# Side-chain changes in a minibinder against glutaminyl-tRNA synthetase

The target was glutaminyl-tRNA synthetase from Flavobacteriaceae.

Target sequence: MYKNFDEIEYNLKRLKLERQIALEEIKGLKHDVQEDLSPYNWISTILSGVKKFGFLYLMKKIVK

Starting minibinder sequence: SKVERRVGRLIQLANTLSRIISELEIMLSDAERLAAASPGAPPPEARRLARIIRLLREEIRLSKERRALARSVIAVLRAIMA

This is the structural model for those sequences.
């Protein structure tokens, strides 16, 4: 339980920074996944094993 | 493997965001109780509290969106591995 506005503001600032750090790490991992899905590496193997529009739908949803 | 490490890291990040969301929701509940206990006065403190509540709500929204992003990438990786 938070006792005053200064404590709430301090912890909000801290948690905002933690969220931003987490976001930057997620972006890096998303980029790594997109590189792994590159045609140069393995797209023929994945397309044979995964339903095409399910894959495209998921990627479209992630990118926005 | 590389994919397994990425999934594990993304799960850890989603868990971190869940902890952040829980802390923010407690803070928002506390801020809303303080606002209810101090009705009507328009001093700088009332404006500060309203701003804090607005910022808390926005940070919760953003944290949930980032968690959903992490979970969406996990779902793609699991579909590829299947």
């Amino acid at each position: 339980m938070y006792k005053n506005f200064d404590e709430i503001e301090y912890n909000l600032k801290r948690l905002k920074l933690e969220r931003q750090i987490a976001l930057e790490e997620i972006k890096g991992l998303k980029h790594d996944v997109q590189e792994d899905l590159s045609p140069y590496n393995w797209i023929s193997t994945i397309l044979s094993g995964v339903k095409k529009f399910g894959f495209l739908y998921l990627m479209k949803k992630i990118v926005k | 493997s590389k994919v397994e490490r990425r999934v594990g890291r993304l799960i850890q990040l989603a868990n971190t965001l869940s902890r952040i969301i829980s802390e923010l929701e407690i803070m928002l509940s506390d801020a809303e109780r303080l606002a209810a206990a101090s009705p009507g006065a328009p001093p700088p403190e009332a404006r500060r509290l309203a701003r804090i509540i607005r910022l808390l709500r926005e940070e919760i929204r953003l944290s949930k969106e980032r968690r959903a992003l992490a979970r969406s990438v996990i779902a793609v990786l699991r579909a590829i591995m299947a």

All structures and binding outcomes here are computed predictions, and none was measured in the lab.

## Variant 1: R33A

R33A left predicted binding about where it was. Arg33, on the binder's first helix, had only grazed the target's Met1, and alanine made no consistent contact. The long side chain apparently contributed little in this pose, and the starting design remained the baseline.

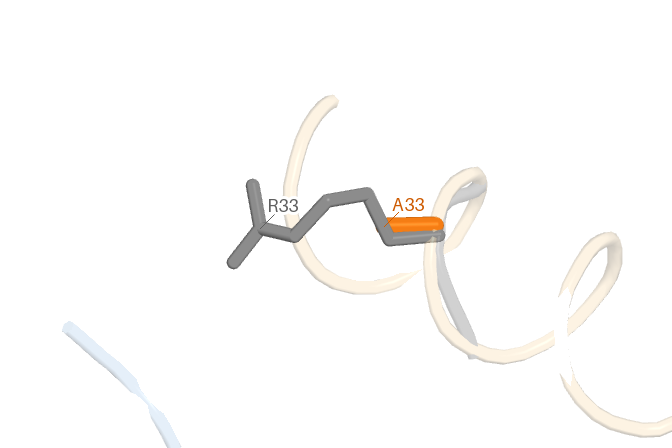
R33A with the old binder overlaid on the new pose, the old side chain in gray and the new in orange; target residues, blue in close-ups, are too distant to appear here. Dashes in these pictures mark polar contacts in a single prediction; only those that persist from model to model count as bonds in the text.

## Variant 2: L55D

L55D gave a better predicted binder and became the baseline. Leu55, on the binder's second helix, had rested against the target's Leu12, whereas the aspartate hardly reached it. Trading a hydrophobic contact for a charged group would often be costly, so this contact was probably dispensable. The contacts alone did not explain the improvement.

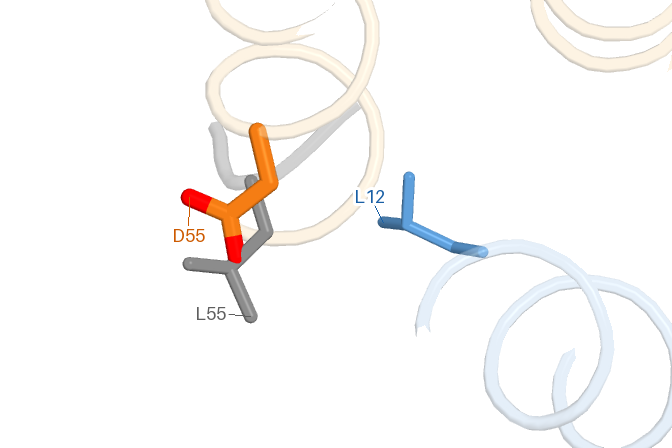
L55D shown with the target's Leu12.

## Variant 3: R66A

With R66A, predicted binding was much stronger. Arg66, on the binder's second helix, had leaned on the target's Leu23 while holding its positive charge close to the target's Arg19. Alanine kept the Leu23 contact without that charge, and the binder's Glu59 gained a salt bridge to the target's Lys16.

Relief of repulsion between the arginines was the likely reason, with a methyl group enough to maintain the packing. R66A joined L55D in the baseline.

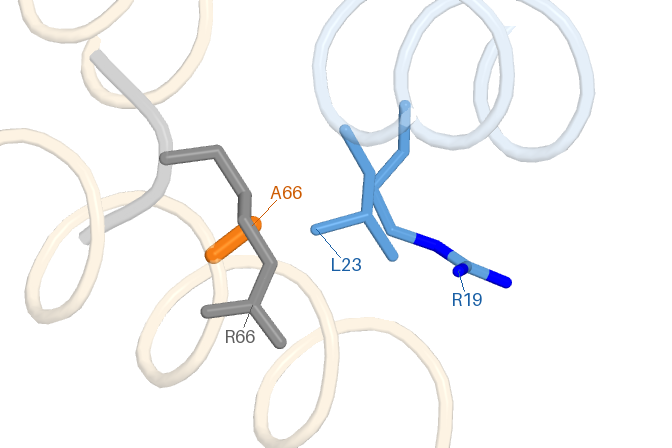
R66A shown with the target's Arg19 and Leu23.

## Variant 4: K2P+M27A

K2P+M27A made no appreciable difference to predicted binding and was not kept. Both positions lay on the binder's first helix. Proline removed a glancing contact between Lys2 and the target's Asp36. Met27 had covered the target's Ile8, Asn11 and Leu12, while Ala27 met the target's Tyr2 instead.

Elsewhere, the binder's Leu34 picked up the target's Asn4, and its Arg48 lost contact with the target's Phe5. These gains and losses may have offset each other.

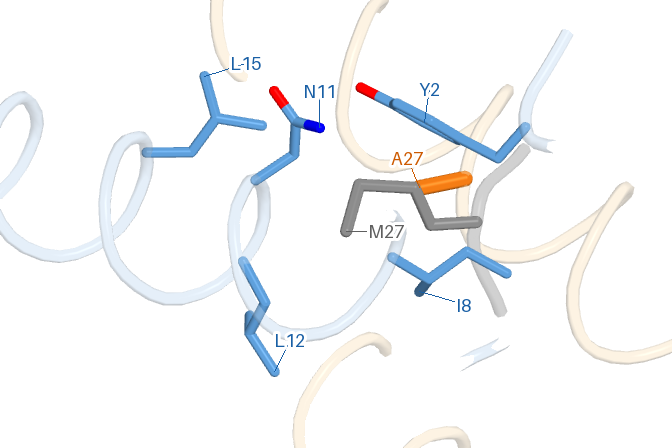
M27A shown with the target's Tyr2, Ile8, Asn11, Leu12 and Leu15.

## Variant 5: D30V

Predicted binding was essentially unchanged by D30V, so the baseline stood. Neither aspartate nor valine at this position on the binder's first helix held a lasting contact with the target. A hydrophobic side chain generally helps when it has a surface to bury against, and this valine seemed to find none.

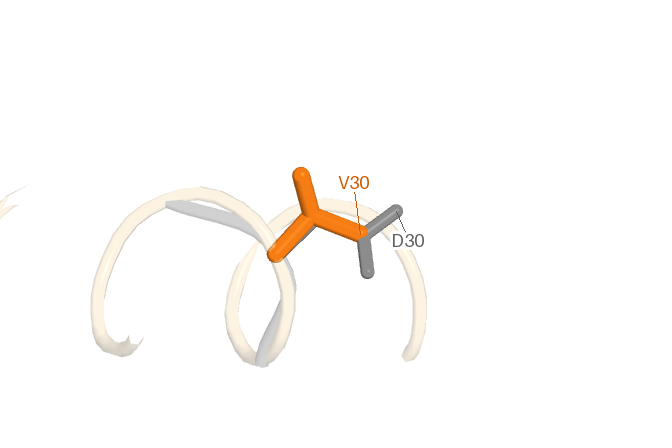
D30V with the old binder overlaid on the new pose and no target residue near enough to draw.

## Variant 6: L62E

L62E was neither a better nor a poorer predicted binder. Leu62, on the binder's second helix, had lain against the target's Arg19, and glutamate did the same. Although the charges were complementary, no salt bridge appeared, which may be why the acid brought no benefit. The baseline kept leucine.

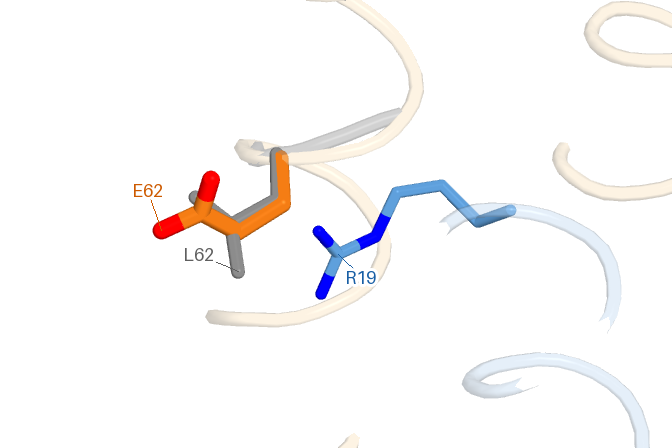
L62E beside the target's Arg19, with the old binder overlaid on the new pose.

## Variant 7: L56W

L56W weakened predicted binding and was dropped. Leu56, on the binder's second helix, had sat against the target's Leu12. Tryptophan kept that contact and also reached the target's Ile8, but the salt bridge from the binder's Glu59 to the target's Lys16 disappeared.

One reading is that the bulky indole ring disturbed the fit of the neighbouring helical turn, at a cost greater than the extra hydrophobic contact could repay.

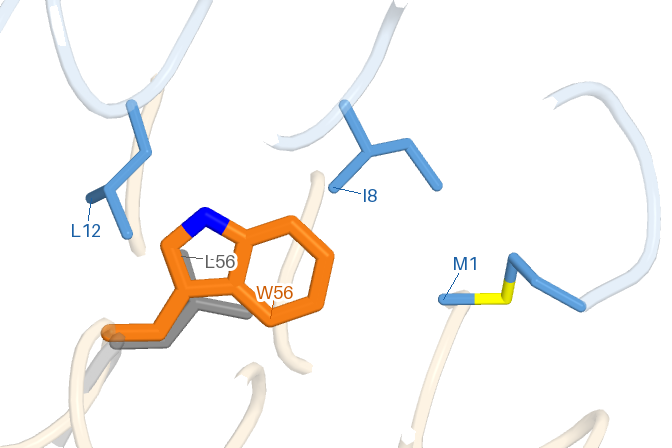
L56W with the target's Met1, Ile8 and Leu12, the old binder overlaid on the new pose.

## Variant 8: E23Y+M27I

E23Y+M27I came out level with the baseline in predicted binding, and neither mutation was retained. On the binder's first helix, Tyr23 preserved Glu23's contact with the target's Leu15 but gave up its salt bridge to Arg14. Ile27 still touched the target's Ile8, without methionine's reach to Asn11 and Leu12.

The lost interactions seemed not to be essential, although one mutation could have masked the effect of the other.

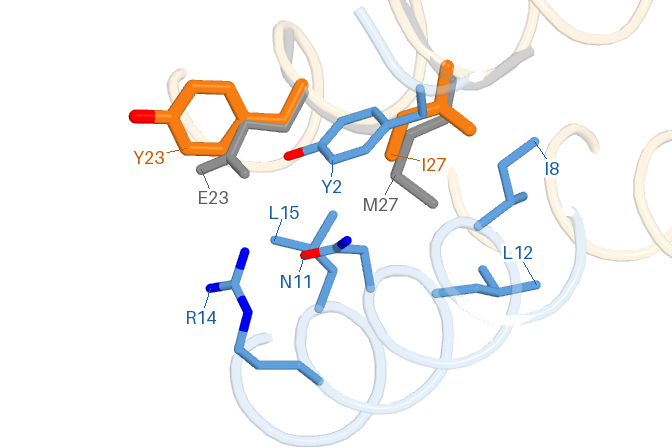
E23Y+M27I shown with the target's Tyr2, Ile8, Asn11, Leu12, Arg14 and Leu15.

## Variant 9: E23Q

E23Q had little effect on predicted binding, leaving the baseline as it was. Glutamine stayed against the target's Leu15 and replaced the salt bridge to Arg14 with a hydrogen bond. Farther along the interface, the binder's Arg6 lost contact with the target's Leu29.

Since glutamine is close to glutamate in shape but neutral, this suggested that binder position 23 did not need a negative charge.

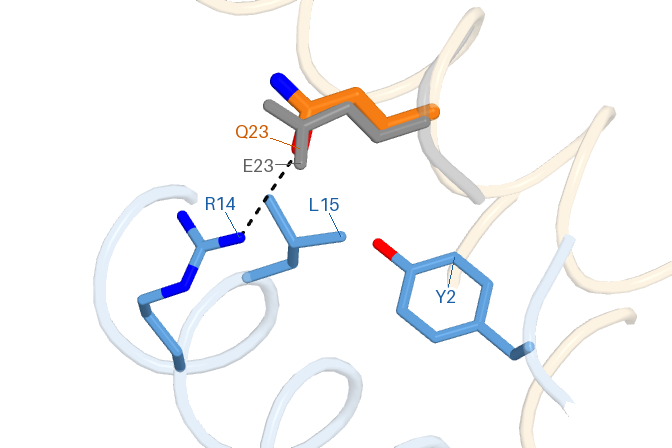
E23Q shown with the target's Tyr2, Arg14 and Leu15.

## Variant 10: A82G

A82G produced a comparable predicted binder and was not carried forward. The binder's last residue lay in a loop beyond the second helix, where neither alanine nor glycine engaged the target consistently. Glycine's extra flexibility presumably mattered little at a free chain end.

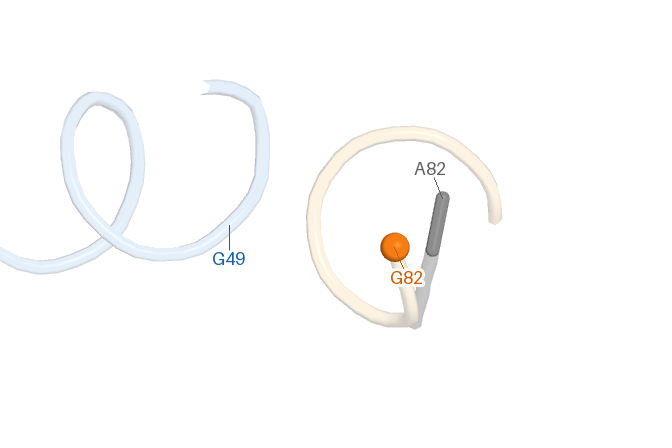
A82G with the target's Gly49, the old binder overlaid on the new pose.

## Variant 11: K2R

Predicted binding held steady with K2R. Near the start of the binder's first helix, Lys2 had only brushed the target's Asp36, and the longer arginine formed a salt bridge with it. Meanwhile, the binder's Arg6 came away from the target's Leu29.

That loss may have cancelled the gain, or an ion pair near the edge of the interface may simply have been worth little. Lysine stayed in the baseline.

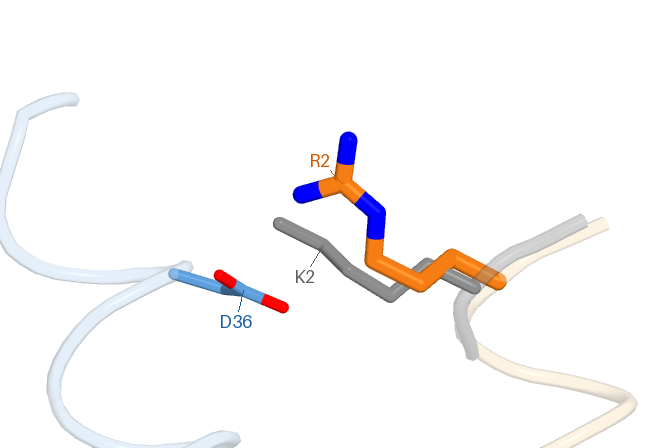
K2R beside the target's Asp36, with the old binder overlaid on the new pose.

## Variant 12: A31K+A66R

A31K+A66R was a far poorer predicted binder and was discarded. On the binder's first helix, Lys31 reached the target's Ile8, where alanine had made no stable contact. Arg66 kept alanine's contact with the target's Leu23 but brought positive charge back beside Arg19. The binder also lost Met27's packing with the target's Leu12, Leu34's with Phe5, and Glu59's salt bridge to Lys16.

Arg66 was the likelier cause, since removing it alone had helped so much in variant 3. Lys31 was never tested separately and may have added to the damage.

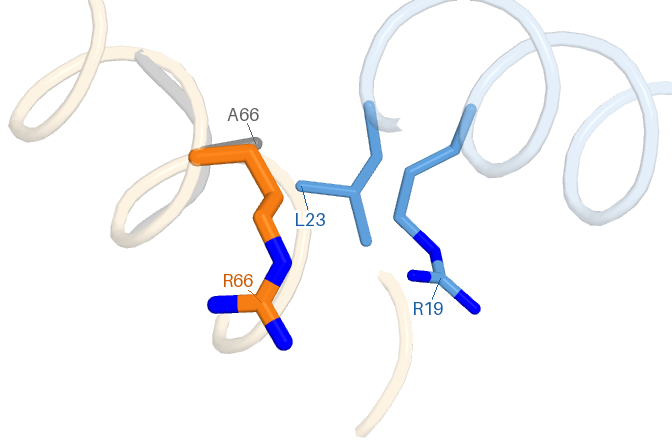
A66R with the target's Arg19 and Leu23, the old binder overlaid on the new pose.

## Variant 13: L13W

After L13W, predicted binding was much the same, and the baseline kept leucine. Leu13, on the binder's first helix, had nestled against the target's Ala22, Glu25 and Ile26. Tryptophan retained these contacts and added the target's Ile21. This site appeared to have room for a large ring, unlike binder position 56, but the added surface brought no evident advantage.

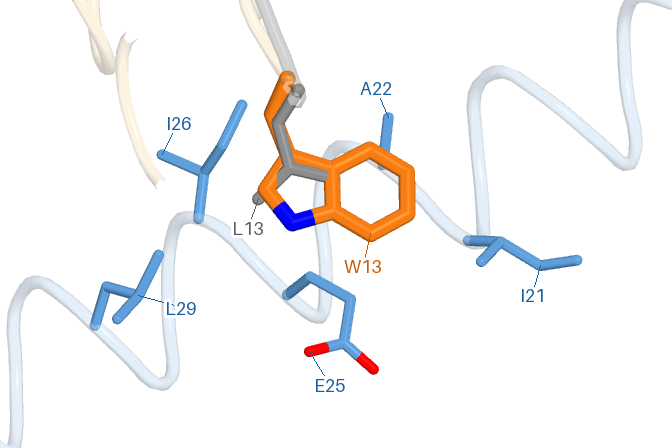
L13W shown with the target's Ile21, Ala22, Glu25, Ile26 and Leu29.

## Variant 14: V3N+L49V

V3N+L49V strengthened predicted binding, and both mutations entered the baseline. On the binder's first helix, Asn3 lightly touched the target's Asp36, whereas valine had had no regular partner. On the second helix, Val49 maintained leucine's contact with the target's Phe5.

New interactions also appeared at the target's N-terminus. The binder's Ile26 settled against the target's Tyr2, while its Arg33 packed against Met1 and hydrogen-bonded to the Tyr2 backbone. A smaller residue beside Phe5 might have let that loop sit closer, but neither mutation was isolated, so the gain belonged to the pair.

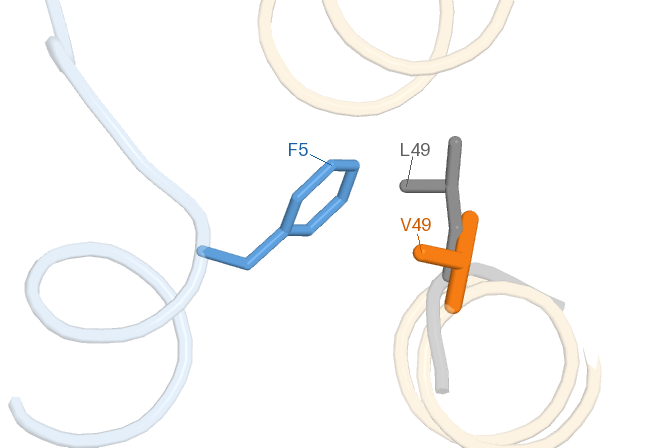
L49V shown with the target's Phe5.

## Variant 15: M27A

On its own, M27A scarcely altered predicted binding and was not adopted. The binder's Met27 had by now spanned the target's Tyr2, Ile8, Asn11 and Leu12. Alanine retained only Tyr2, and the binder's Ile26 lost its own contact with that ring. Together with variants 4 and 8, this implied that methionine contributed less than its broad footprint suggested.

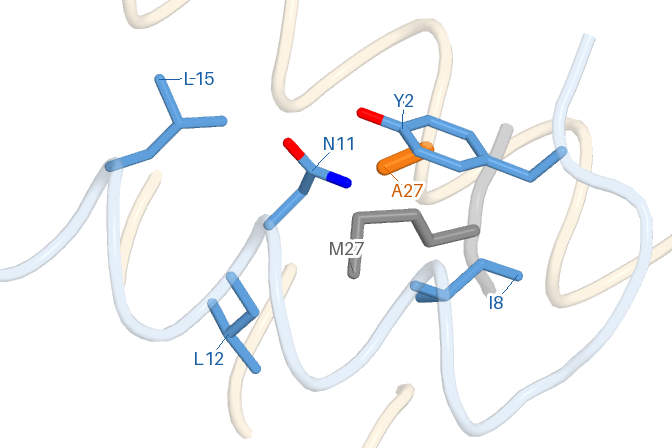
M27A among the target's Tyr2, Ile8, Asn11, Leu12 and Leu15.

## Variant 16: R33M+V49I

R33M+V49I roughly matched the baseline as a predicted binder and did not replace it. The binder's Met33 stayed against the target's Met1 but lacked arginine's hydrogen bond to the Tyr2 backbone. Ile49 met the target's Phe5 as valine had, and the binder's Ile26 lost contact with Tyr2.

Those Tyr2 interactions therefore seemed unlikely to explain the gain in variant 14 by themselves. Isoleucine is as large as leucine, which also cast doubt on a simple size explanation at position 49.

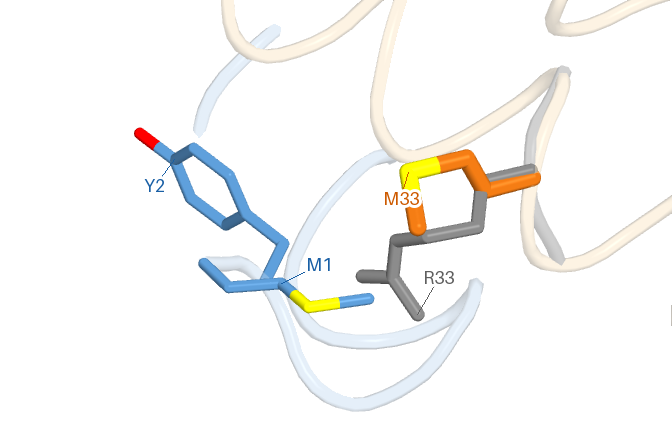
R33M shown with the target's Met1 and Tyr2.

## The final design: V3N+L49V+L55D+R66A

The best design was variant 14, which carried V3N+L49V+L55D+R66A. It was a far better predicted binder than the starting sequence, and its interface was modelled with confidence.

Final sequence: SKNERRVGRLIQLANTLSRIISELEIMLSDAERLAAASPGAPPPEARRVARIIRDLREEIRLSKEARALARSVIAVLRAIMA

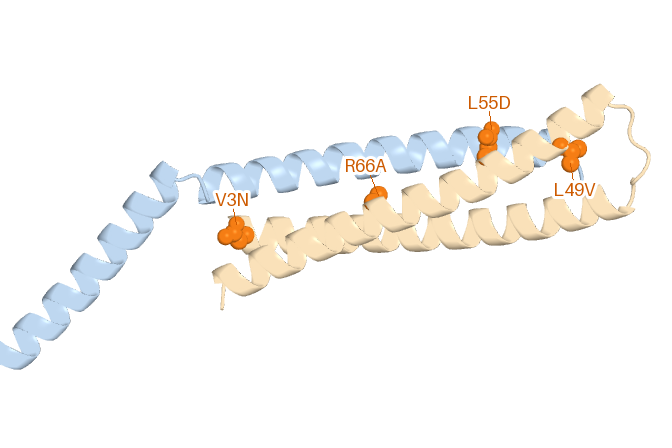
The final complex, with the target in pale blue, the binder in pale orange and the side chains changed by V3N+L49V+L55D+R66A as orange spheres.

## What this target wants from a binder

The predictions favored a long hydrophobic face built from both binder helices. On the first, Leu10, Leu13, Leu17, Ile20 and Leu24 covered a target strip including Leu15, Ala22, Ile26 and Leu29. Binder Leu34, Val49 and Ile52 gathered around the target's Phe5, and Leu56 met Leu12. Binder Leu69, Leu77 and Ile80 continued over the target's Ile26, Val33 and Leu37. Most of these positions were never varied, so their importance was inferred from the modelled structure.

Complementary charges lined that face. The binder's Lys2 and Arg6 paired with the target's Asp36, Arg9 with Glu25, Arg48 with Asp6 and Glu9, and Arg51 with Glu9. The clearest preference lay around the target's basic Lys16 and Arg19, where the predictions favored a small neutral residue at binder position 66 and a Glu59 able to bridge to both. They also favored aspartate over leucine at binder position 55, and Asn3 together with Val49, for reasons the contacts left unsettled.

The changes to avoid, on these predictions, were arginine at binder position 66 and a ring as bulky as tryptophan at 56. Binder positions 13, 23, 27 and 62 tolerated the substitutions tried, and an extra contact or salt bridge did not by itself make predicted binding stronger.